The target was a DUF6884 domain-containing protein, with this sequence: MQKHLILMACSATKAATAAPAFELYQGVMYSTFRANAPATLPAVVILSAKHGFLTAEQVVEPYEQRMTEARADEMLAELPDFDAIEWPAGVRSILLAGGKAYRRVMRAAIERRIELGLLDRDVTIKQTAGGIGYQRAQLGAYLRDIGRLNAGDISFVRCGSCDNMTPYTPPYPIDQCLCAECDRIVGEMRKAGEL

The starting design was a 93-residue minibinder: GEAQVKRLKKEIKRLGERMAKKFMKAHPDASPQQEKEFFVKLFMKVVAIVPKNTDLSKEDQHKLFEFFHELRDEIYVYIFEKKKKYREAKRAQ

Predicted structure:
């Protein structure tokens, strides 16, 4: 069940070729997300300055489009055309992660969905604010809070080296986790200069 | 992309085969601990290859690691057979 949703602004920095939206955008907020990602990931919906709302998995071509206030106004005027995806069900908390122009569109989309009965009116809404350094800190804190709340929800994953099942260790990607014994060996190899 | 995954699978395969041949040349009767250290080192080199490719989706990264696990099993069998042949040759002396 996806109780947490992050609405993320896209970024100017993009991969060179088409990719799923979450992989296409390579700005500092996406780096912050990856660095602080909890074991049980929140749902992510991305707001593209060109395409509107995208699922994280939707394949997108690189493009050039800034989210100016004027572009936000254009999206707001045709909001149903730009907010056409399904959001996860059961959301209780939403973080608006992006600058002012992005957040205007995000708030409008939330209000529209509440009016349509697609989102509970009592959902908790948080937002990033200030310069990019503050926004990164706020996103990181939100993600760490999700991880703290999930501390009793231990997932087991296959050790990448030996295949033994081991508790998932945030913030490592699931495929790159090591059991305690293999992790100890890595540490010893690094001390010896072998890695 | 699909083409990139195929290219990286070939790269990982070549790396694994090269490392396994070098390992068996250096350690023809490798201990269980030596084998464990070999596989840890192999895994760390694959981890260095995959995350550096920023245009891979999570699904594509997962496919590469599933391929790596299959390769790892093949390398384990290779090492086992090489050790067996070494031990048989040593007894014939």
């Amino acid at each position: 069940m996806q109780k947490h949703l992050i609405l993320m602004a896209c970024s100017a920095t993009k991969a060179a070729t088409a990719a799923p939206a979450f992989e296409l955008y390579q700005g500092v907020m996406y780096s912050t997300f990856r660095a602080n990602a909890p074991a049980t990931l929140p749902a992510v919906v991305i707001l593209s300055a060109k395409h509107g709302f995208l699922t994280a998995e939707q394949v997108v071509e690189p493009y050039e489009q800034r989210m100016t206030e004027a572009r936000a106004d254009e999206m707001l005027a045709e909001l149903p055309d730009f907010d056409a995806i399904e959001w996860p069900a059961g959301v209780r908390s939403i973080l608006l992660a992006g600058g002012k122009a992005y957040r205007r569109v995000m708030r409008a989309a939330i209000e529209r969905r509440i009016e349509l009965g697609l989102l509970d009116r009592d959902v908790t809404i948080k937002q990033t604010a200030g310069g990019i350094g503050y926004q990164r800190a706020q996103l990181g804190a939100y993600l760490r809070d999700i991880g703290r709340l999930n501390a009793g929800d231990i997932s087991f994953v296959r050790c990448g080296s030996c295949d033994n099942m081991t508790p998932y260790t945030p913030p490592y990607p699931i495929d790159q986790c090591l059991c305690a014994e293999c992790d100890r060996i890595v540490g010893e190899m690094r001390k010896a200069g072998e890695l | 992309g699909e083409a990139q995954v195929k290219r990286l699978k070939k790269e990982i395969k070549r790396l694994g085969e090269r490392m396994a041949k070098k390992f068996m040349k250096a350690h023809p009767d490798a201990s269980p601990q030596q084998e464990k250290e070999f596989f840890v080192k192999l895994f760390m080199k694959v981890v260095a290859i995959v995350p550096k490719n920023t245009d891979l989706s999570k699904e594509d990264q997962h496919k590469l690691f599933e391929f790596f696990h299959e390769l790892r099993d093949e390398i384990y069998v290779y090492i086992f057979e090489k050790k067996k042949k070494y031990r048989e040759a040593k007894r014939a002396q």

The site centered on the target's strand-and-loop segment from Arg158 to Asp163. Around it lay the loop carrying Asp175 and Gln176, a helix presenting Ile185, Val186 and Met189, the C-terminal tail, and loops from the N-terminal part of the chain. The binder faced the site with its second and third helices. All structures were modeled, and every change in binding is an estimate from those models, with no experimental test. Each variant carried one or two replacements in the binder and was compared with the template, the best design up to that point.

The first variant, Ser57Thr, left computed binding about where it was. This binder loop position made no steady contact with the target as either serine or threonine, so the added methyl group apparently had nothing to act on. The starting design remained the template.

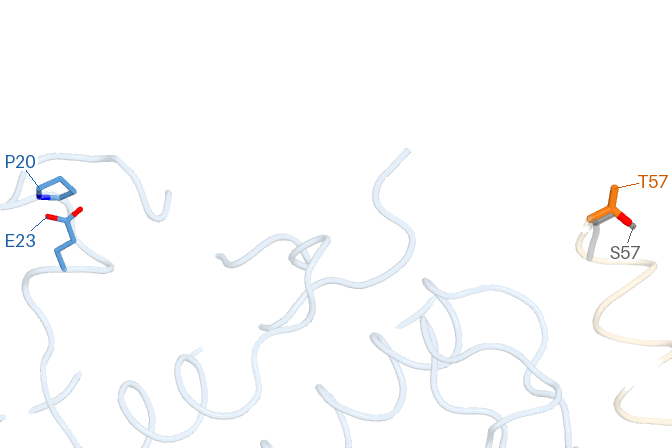
Ser57Thr is shown with target Pro20 and Glu23, with the old side chain in gray, the new one in orange and target residues in blue. These views use one predicted model apiece and draw its polar contacts as dashes; the text counts only contacts that most of the models share.

With Phe43Ile and Phe68Asn together, computed binding went down. On the binder's second helix, Phe43 had rested against target Gly160, Ser161, Gln176 and Leu178, while Phe68 on the third only grazed target Gly160. The variant could not be placed reliably on the target, so its contacts were unknown, and the cost could not be divided between the two lost rings.

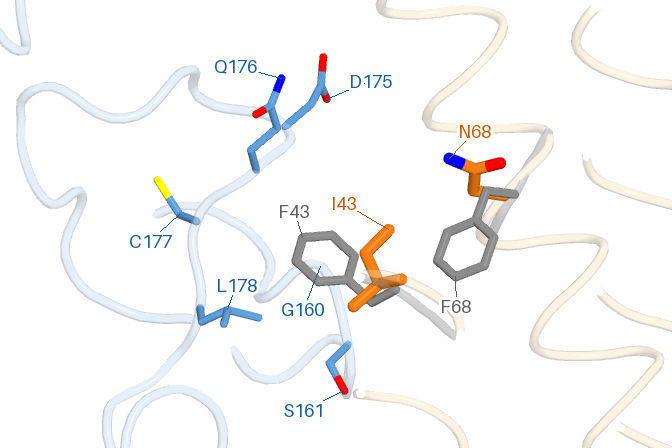
Phe43Ile and Phe68Asn are laid onto the template's pose, with target Gly160, Ser161, Gln176 and Leu178.

Phe43Leu alone also lowered computed binding, and the model again gave no dependable arrangement. Leucine is hydrophobic, so greasiness alone seemed insufficient. A broad, flat ring probably suited the exposed backbone around target Gly160 and Ser161 better than a branched side chain did.

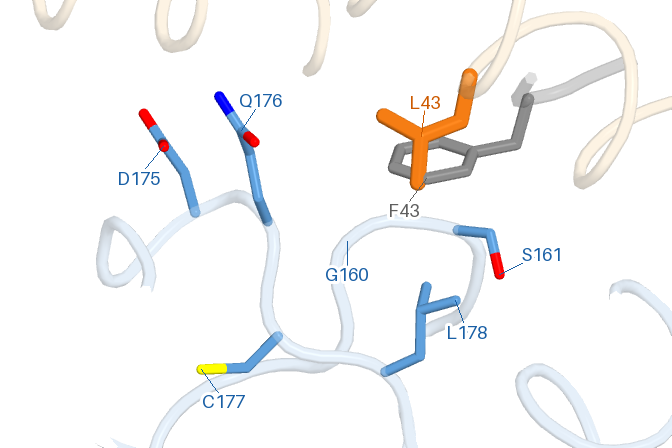
Phe43Leu is shown with target Gly160, Ser161, Gln176 and Leu178.

When Lys41Asp was combined with His69Asp, computed binding fell sharply. His69, on the binder's third helix, had hydrogen-bonded to target Arg158 and Asp163, whereas Lys41 on the second merely brushed target Met189, Glu194 and Leu195. The variant's position was uncertain. New carboxylates near target Asp163 and Glu194 may have been repelled, but neither replacement was tested alone.

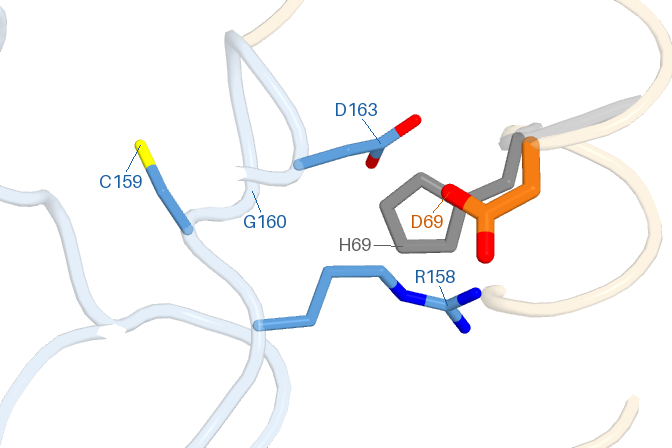
His69Asp is laid onto the template's pose, with target Arg158, Gly160 and Asp163.

Lys36Tyr with His69Tyr sent computed binding down. In the template, Lys36 of the second helix lay against target Ile185, and His69 linked target Arg158 and Asp163. A longer ring at position 69 might have been unable to keep those hydrogen bonds, although with two replacements and no trustworthy model of the complex this remained a guess.

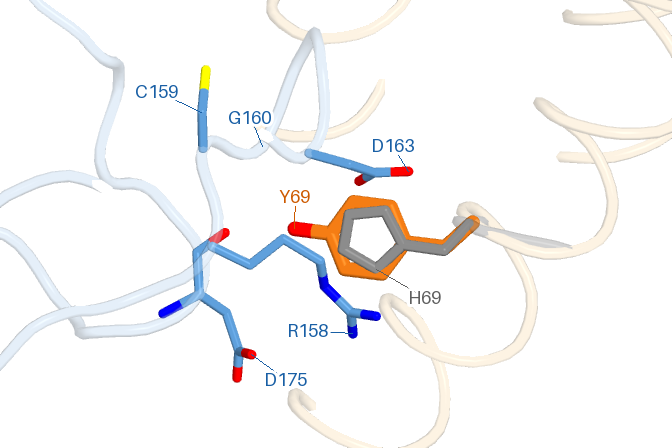
His69Tyr is overlaid on the template's pose, with target Arg158, Gly160, Asp163 and Asp175.

After Val40Tyr, computed binding dropped. Val40, on the binder's second helix, had made a backbone hydrogen bond to target Ser161 and nestled against target Cys182 and Ile185. No convincing placement emerged for the variant, and the likeliest reading was that tyrosine was too large for that space.

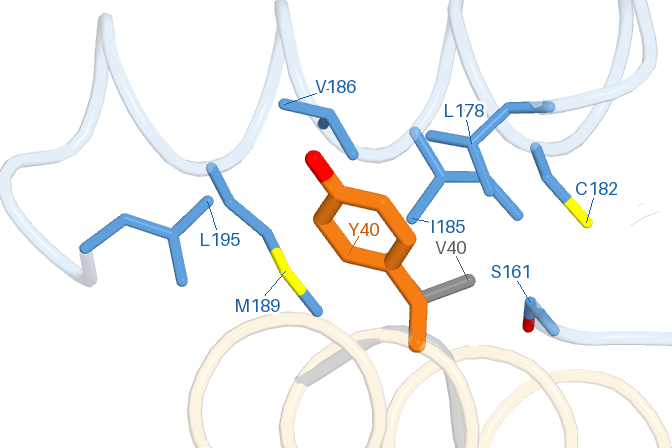
Val40Tyr is laid onto the template's pose, with target Ser161, Cys182, Ile185 and Val186.

Leu56Asp made little difference to computed binding. Neither side chain engaged the target steadily from this binder loop. Elsewhere, the salt bridge from binder Glu66 to target Arg158 disappeared without evident cost, which suggested that it contributed little.

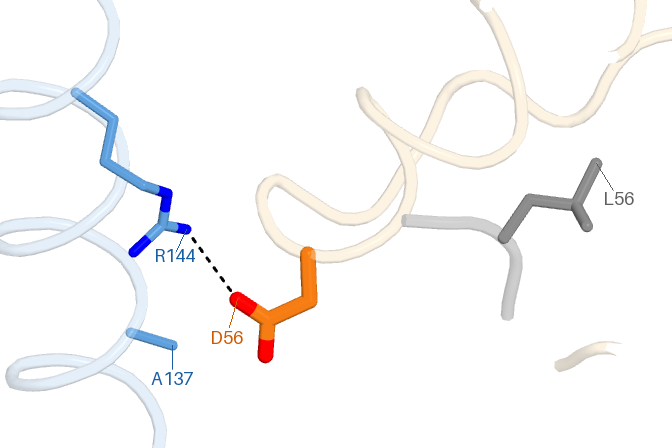
Leu56Asp is shown with target Ala137 and Arg144, with the old binder laid onto the new pose.

With Gln61Lys, computed binding held roughly steady. The glutamine, on the binder's third helix, had only skimmed target Asp175 and Gln176, and the lysine made no lasting contact. Simply putting a positive charge near an acid did not produce a salt bridge. The template was still the starting design.

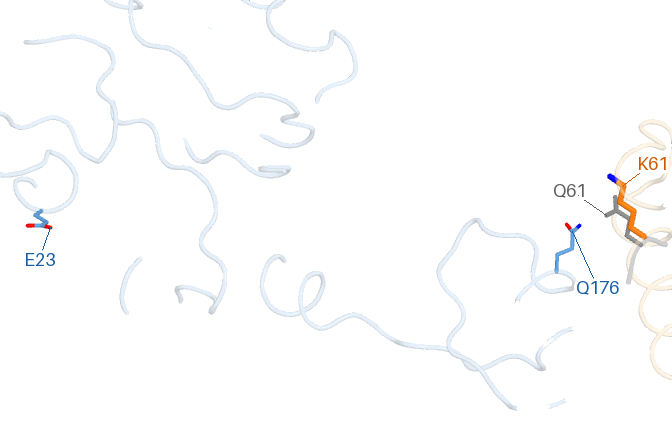
Gln61Lys is shown with target Glu23 and Gln176.

His69Arg together with Arg72Lys raised computed binding, and this variant became the template. On the binder's third helix, Lys72 kept the arginine's salt bridge to target Asp163 and its hydrogen bond to the backbone of target Ser161, and added one to the backbone of target Gly160. Binder Phe39 also gained a backbone hydrogen bond to target Ser161. Arg69 still leaned on target Arg158, but it lost the histidine's hydrogen bonds and brought like charges together. The contacts therefore pointed toward lysine's compact ammonium group fitting the target loop well, although the pair did not isolate its effect.

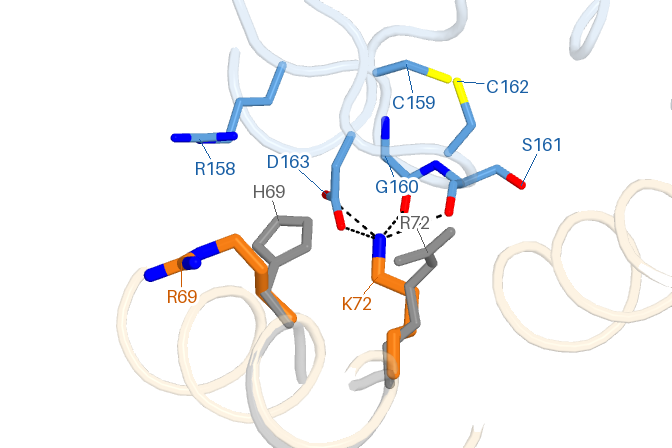
Arg72Lys and His69Arg are shown with the target segment from Arg158 to Asp163.

On this template, Lys41Tyr with Arg69Asp brought computed binding down. Tyr41 kept the contact with target Met189 and also reached target Leu195. Asp69 formed a salt bridge with target Arg158 but sat close to target Asp163. Meanwhile, binder Lys72 lost its hydrogen bond to the backbone of target Ser161, and binder Val40 lost touch with target Val186. Repulsion between the acids and these losses may have outweighed the new bridge, though the tyrosine could also have played a part.

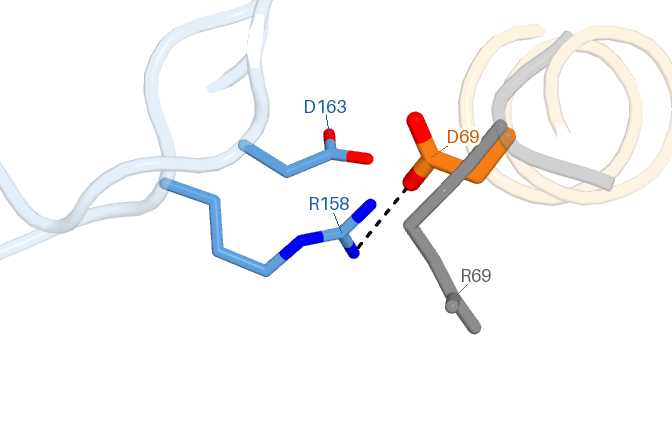
Arg69Asp is shown with target Arg158 and Asp163.

With Tyr76Arg, computed binding went up. The tyrosine, farther along the binder's third helix, had found no steady partner. Arginine formed a salt bridge with target Asp163, hydrogen-bonded to the backbone of target Cys162 and lay against target Glu57, so a long, positive side chain appeared well matched to this acidic patch. The interface also spread, as binder Asp73, Val77 and Phe80 met target Pro20, Val59 and Ala18, respectively. The replacement was carried forward.

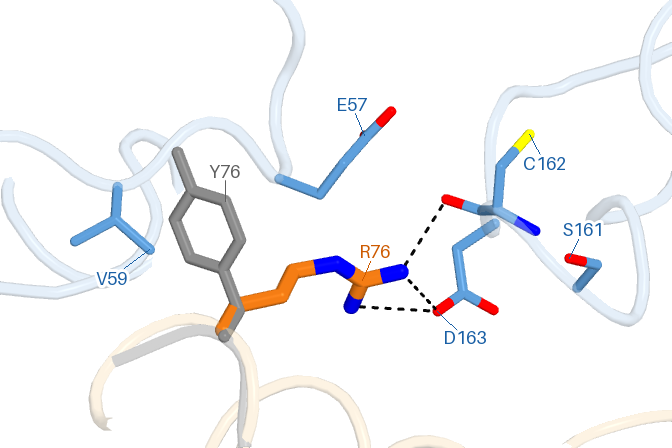
Tyr76Arg is shown with target Glu57, Cys162 and Asp163, with the old binder laid onto the new pose.

Asp73Lys increased computed binding by a large margin. The aspartate, also on the third helix, had touched target Pro20 while holding its negative charge near target Asp163. Lysine kept the proline contact and formed a salt bridge with target Glu23, and binder Arg76 gained a bridge to target Glu57. Reversing the charge probably exchanged a repulsion for an attraction. That seemed to outweigh binder Glu70 coming near target Glu23, and binder Met44 and Lys84 losing their packing against target Val186 and Glu61, respectively. This variant became the template.

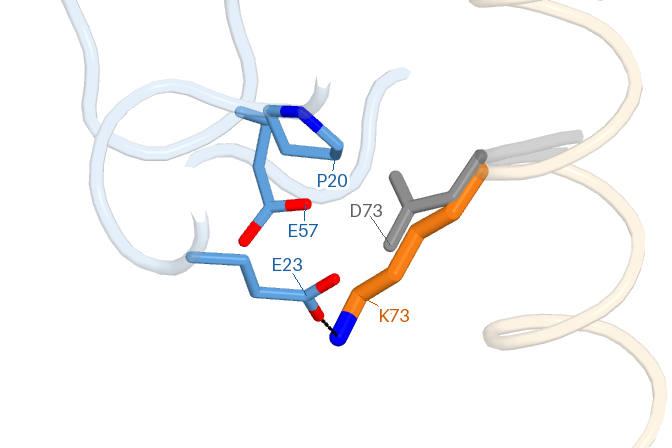
Asp73Lys is shown with target Pro20, Glu23 and Glu57.

Phe80Tyr combined with Glu81Pro drove computed binding steeply down. Binder Phe80 had covered target Ala18, Val59 and Glu61, while Glu81 scarcely reached target Ala18. Neither new residue held a contact, and binder Lys73 no longer packed against target Pro20 or Glu23. Proline lacks the backbone amide hydrogen that a helix uses and may have distorted the third helix, but a poor fit of the tyrosine hydroxyl could not be excluded.

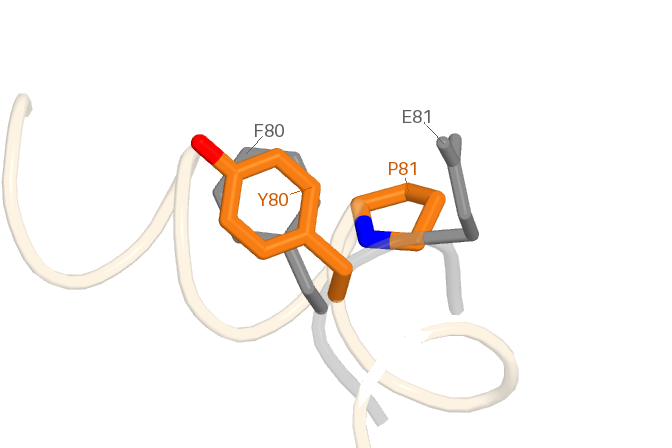
Phe80Tyr and Glu81Pro are shown with the old binder laid onto the new pose and no target residue near enough to draw.

Val40Ala left computed binding essentially level and was not kept. Alanine retained the backbone hydrogen bond to target Ser161 but gave up valine's contacts with target Cys182, Ile185, Val186 and Met189. Binder Met44 regained contact with target Val186, perhaps compensating. Taken with the tyrosine result, this suggested that position 40 tolerated shrinking more readily than added bulk.

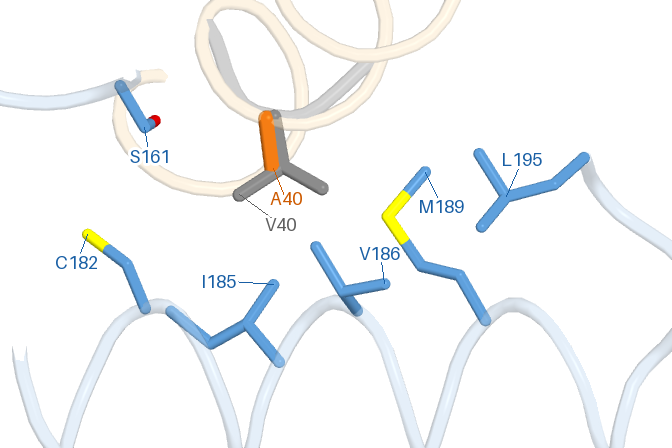
Val40Ala is shown with target Ser161, Cys182, Ile185, Val186 and Met189.

With Arg76Lys, computed binding declined. Lysine preserved the salt bridge to target Asp163 and the hydrogen bond to the backbone of target Cys162, but lost the bridge to target Glu57 and the packing against Asp163. Positive charge alone was apparently not enough, and arginine's longer reach and broad guanidinium group probably let it engage both acids at once.

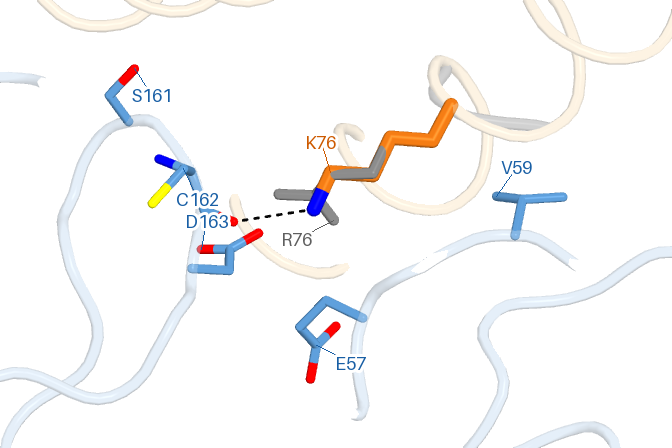
Arg76Lys is shown with target Glu57, Cys162 and Asp163.

Phe39Tyr and Lys41Arg together hardly moved computed binding, and the template stayed as it was. Binder position 39 kept its hydrogen bond to target Ser161, as might be expected of a backbone interaction. Arg41 remained against target Met189 and added a salt bridge to target Glu194, which may have been too exposed, at the end of the target chain, to be worth much.

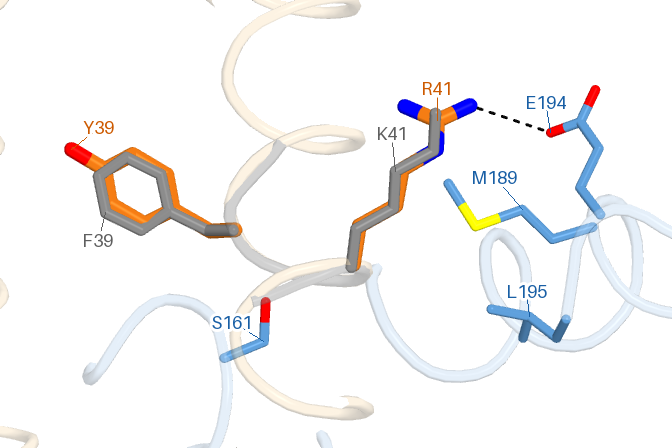
Lys41Arg and Phe39Tyr are shown with target Ser161, Met189, Glu194 and Leu195.

For Glu37Arg with Arg69His, computed binding was about the same, and neither was carried forward. On the binder's second helix, Arg37 kept the contact with target Met189 and removed a negative charge from beside target Glu194. His69 recovered its hydrogen bonds to target Arg158 and Asp163, and binder Glu66 again bridged to Arg158. These favorable-looking contacts did not explain the flat result. It was, however, consistent with Lys72 having supplied the gain in the earlier pairing with Arg69.

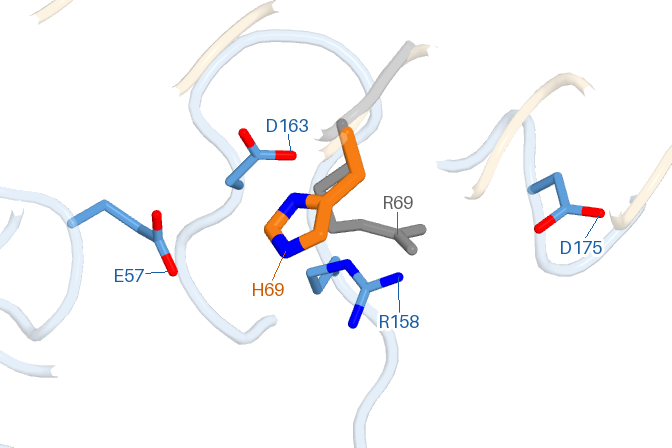
Arg69His is shown with target Glu57, Arg158, Asp163 and Asp175.

Gln33Phe with Phe43Gln reduced computed binding. On the binder's second helix, Phe33 settled against target Ile185, which the glutamine had hardly reached. Gln43 stayed on target Gly160 and Ser161 but lost target Gln176 and Leu178. Since leucine alone at position 43 had also been unfavorable, losing that ring was the more probable cause.

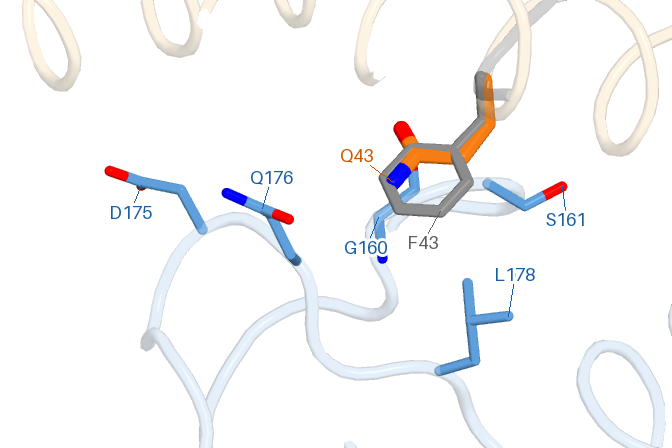
Phe43Gln is shown with target Gly160, Ser161, Gln176 and Leu178.

The best design overall carried His69Arg, Arg72Lys, Asp73Lys and Tyr76Arg, and its computed binding was far above that of the starting design. Its sequence was: GEAQVKRLKKEIKRLGERMAKKFMKAHPDASPQQEKEFFVKLFMKVVAIVPKNTDLSKEDQHKLFEFFRELKKEIRVYIFEKKKKYREAKRAQ

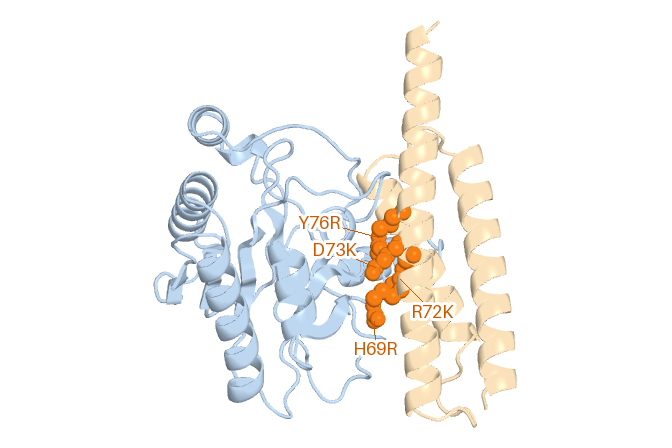
The whole final complex is shown with the target in pale blue, the binder in pale orange and the side chains that differ from the start as orange spheres.

Taken together, the predictions favored a binder that brought hydrophobic packing from its second helix and positive charge from its third. On the second helix, they preferred phenylalanine at position 43, spanning target Gly160, Ser161, Gln176 and Leu178, and a small residue such as valine or alanine at position 40. On the third, the clearest preferences were lysine at 73, paired with target Glu23, and arginine at 76, between target Glu57 and Asp163. Lysine at 72 probably helped by engaging the target loop's backbone, and position 69 appeared to accept either histidine or arginine. Binder Phe80 extended the interface over target Ala18, Val59 and Glu61, though its own contribution was never isolated.

The predictions argued against giving up the ring at binder position 43, putting a bulky residue at 40, leaving an acid at 73 or shortening Arg76 to lysine. With less certainty, because these replacements came in pairs, they also disfavored aspartate or tyrosine at 69 and proline within the third helix. Replacements in the binder's loop and extra salt bridges at the edge of the site brought no appreciable change in computed binding.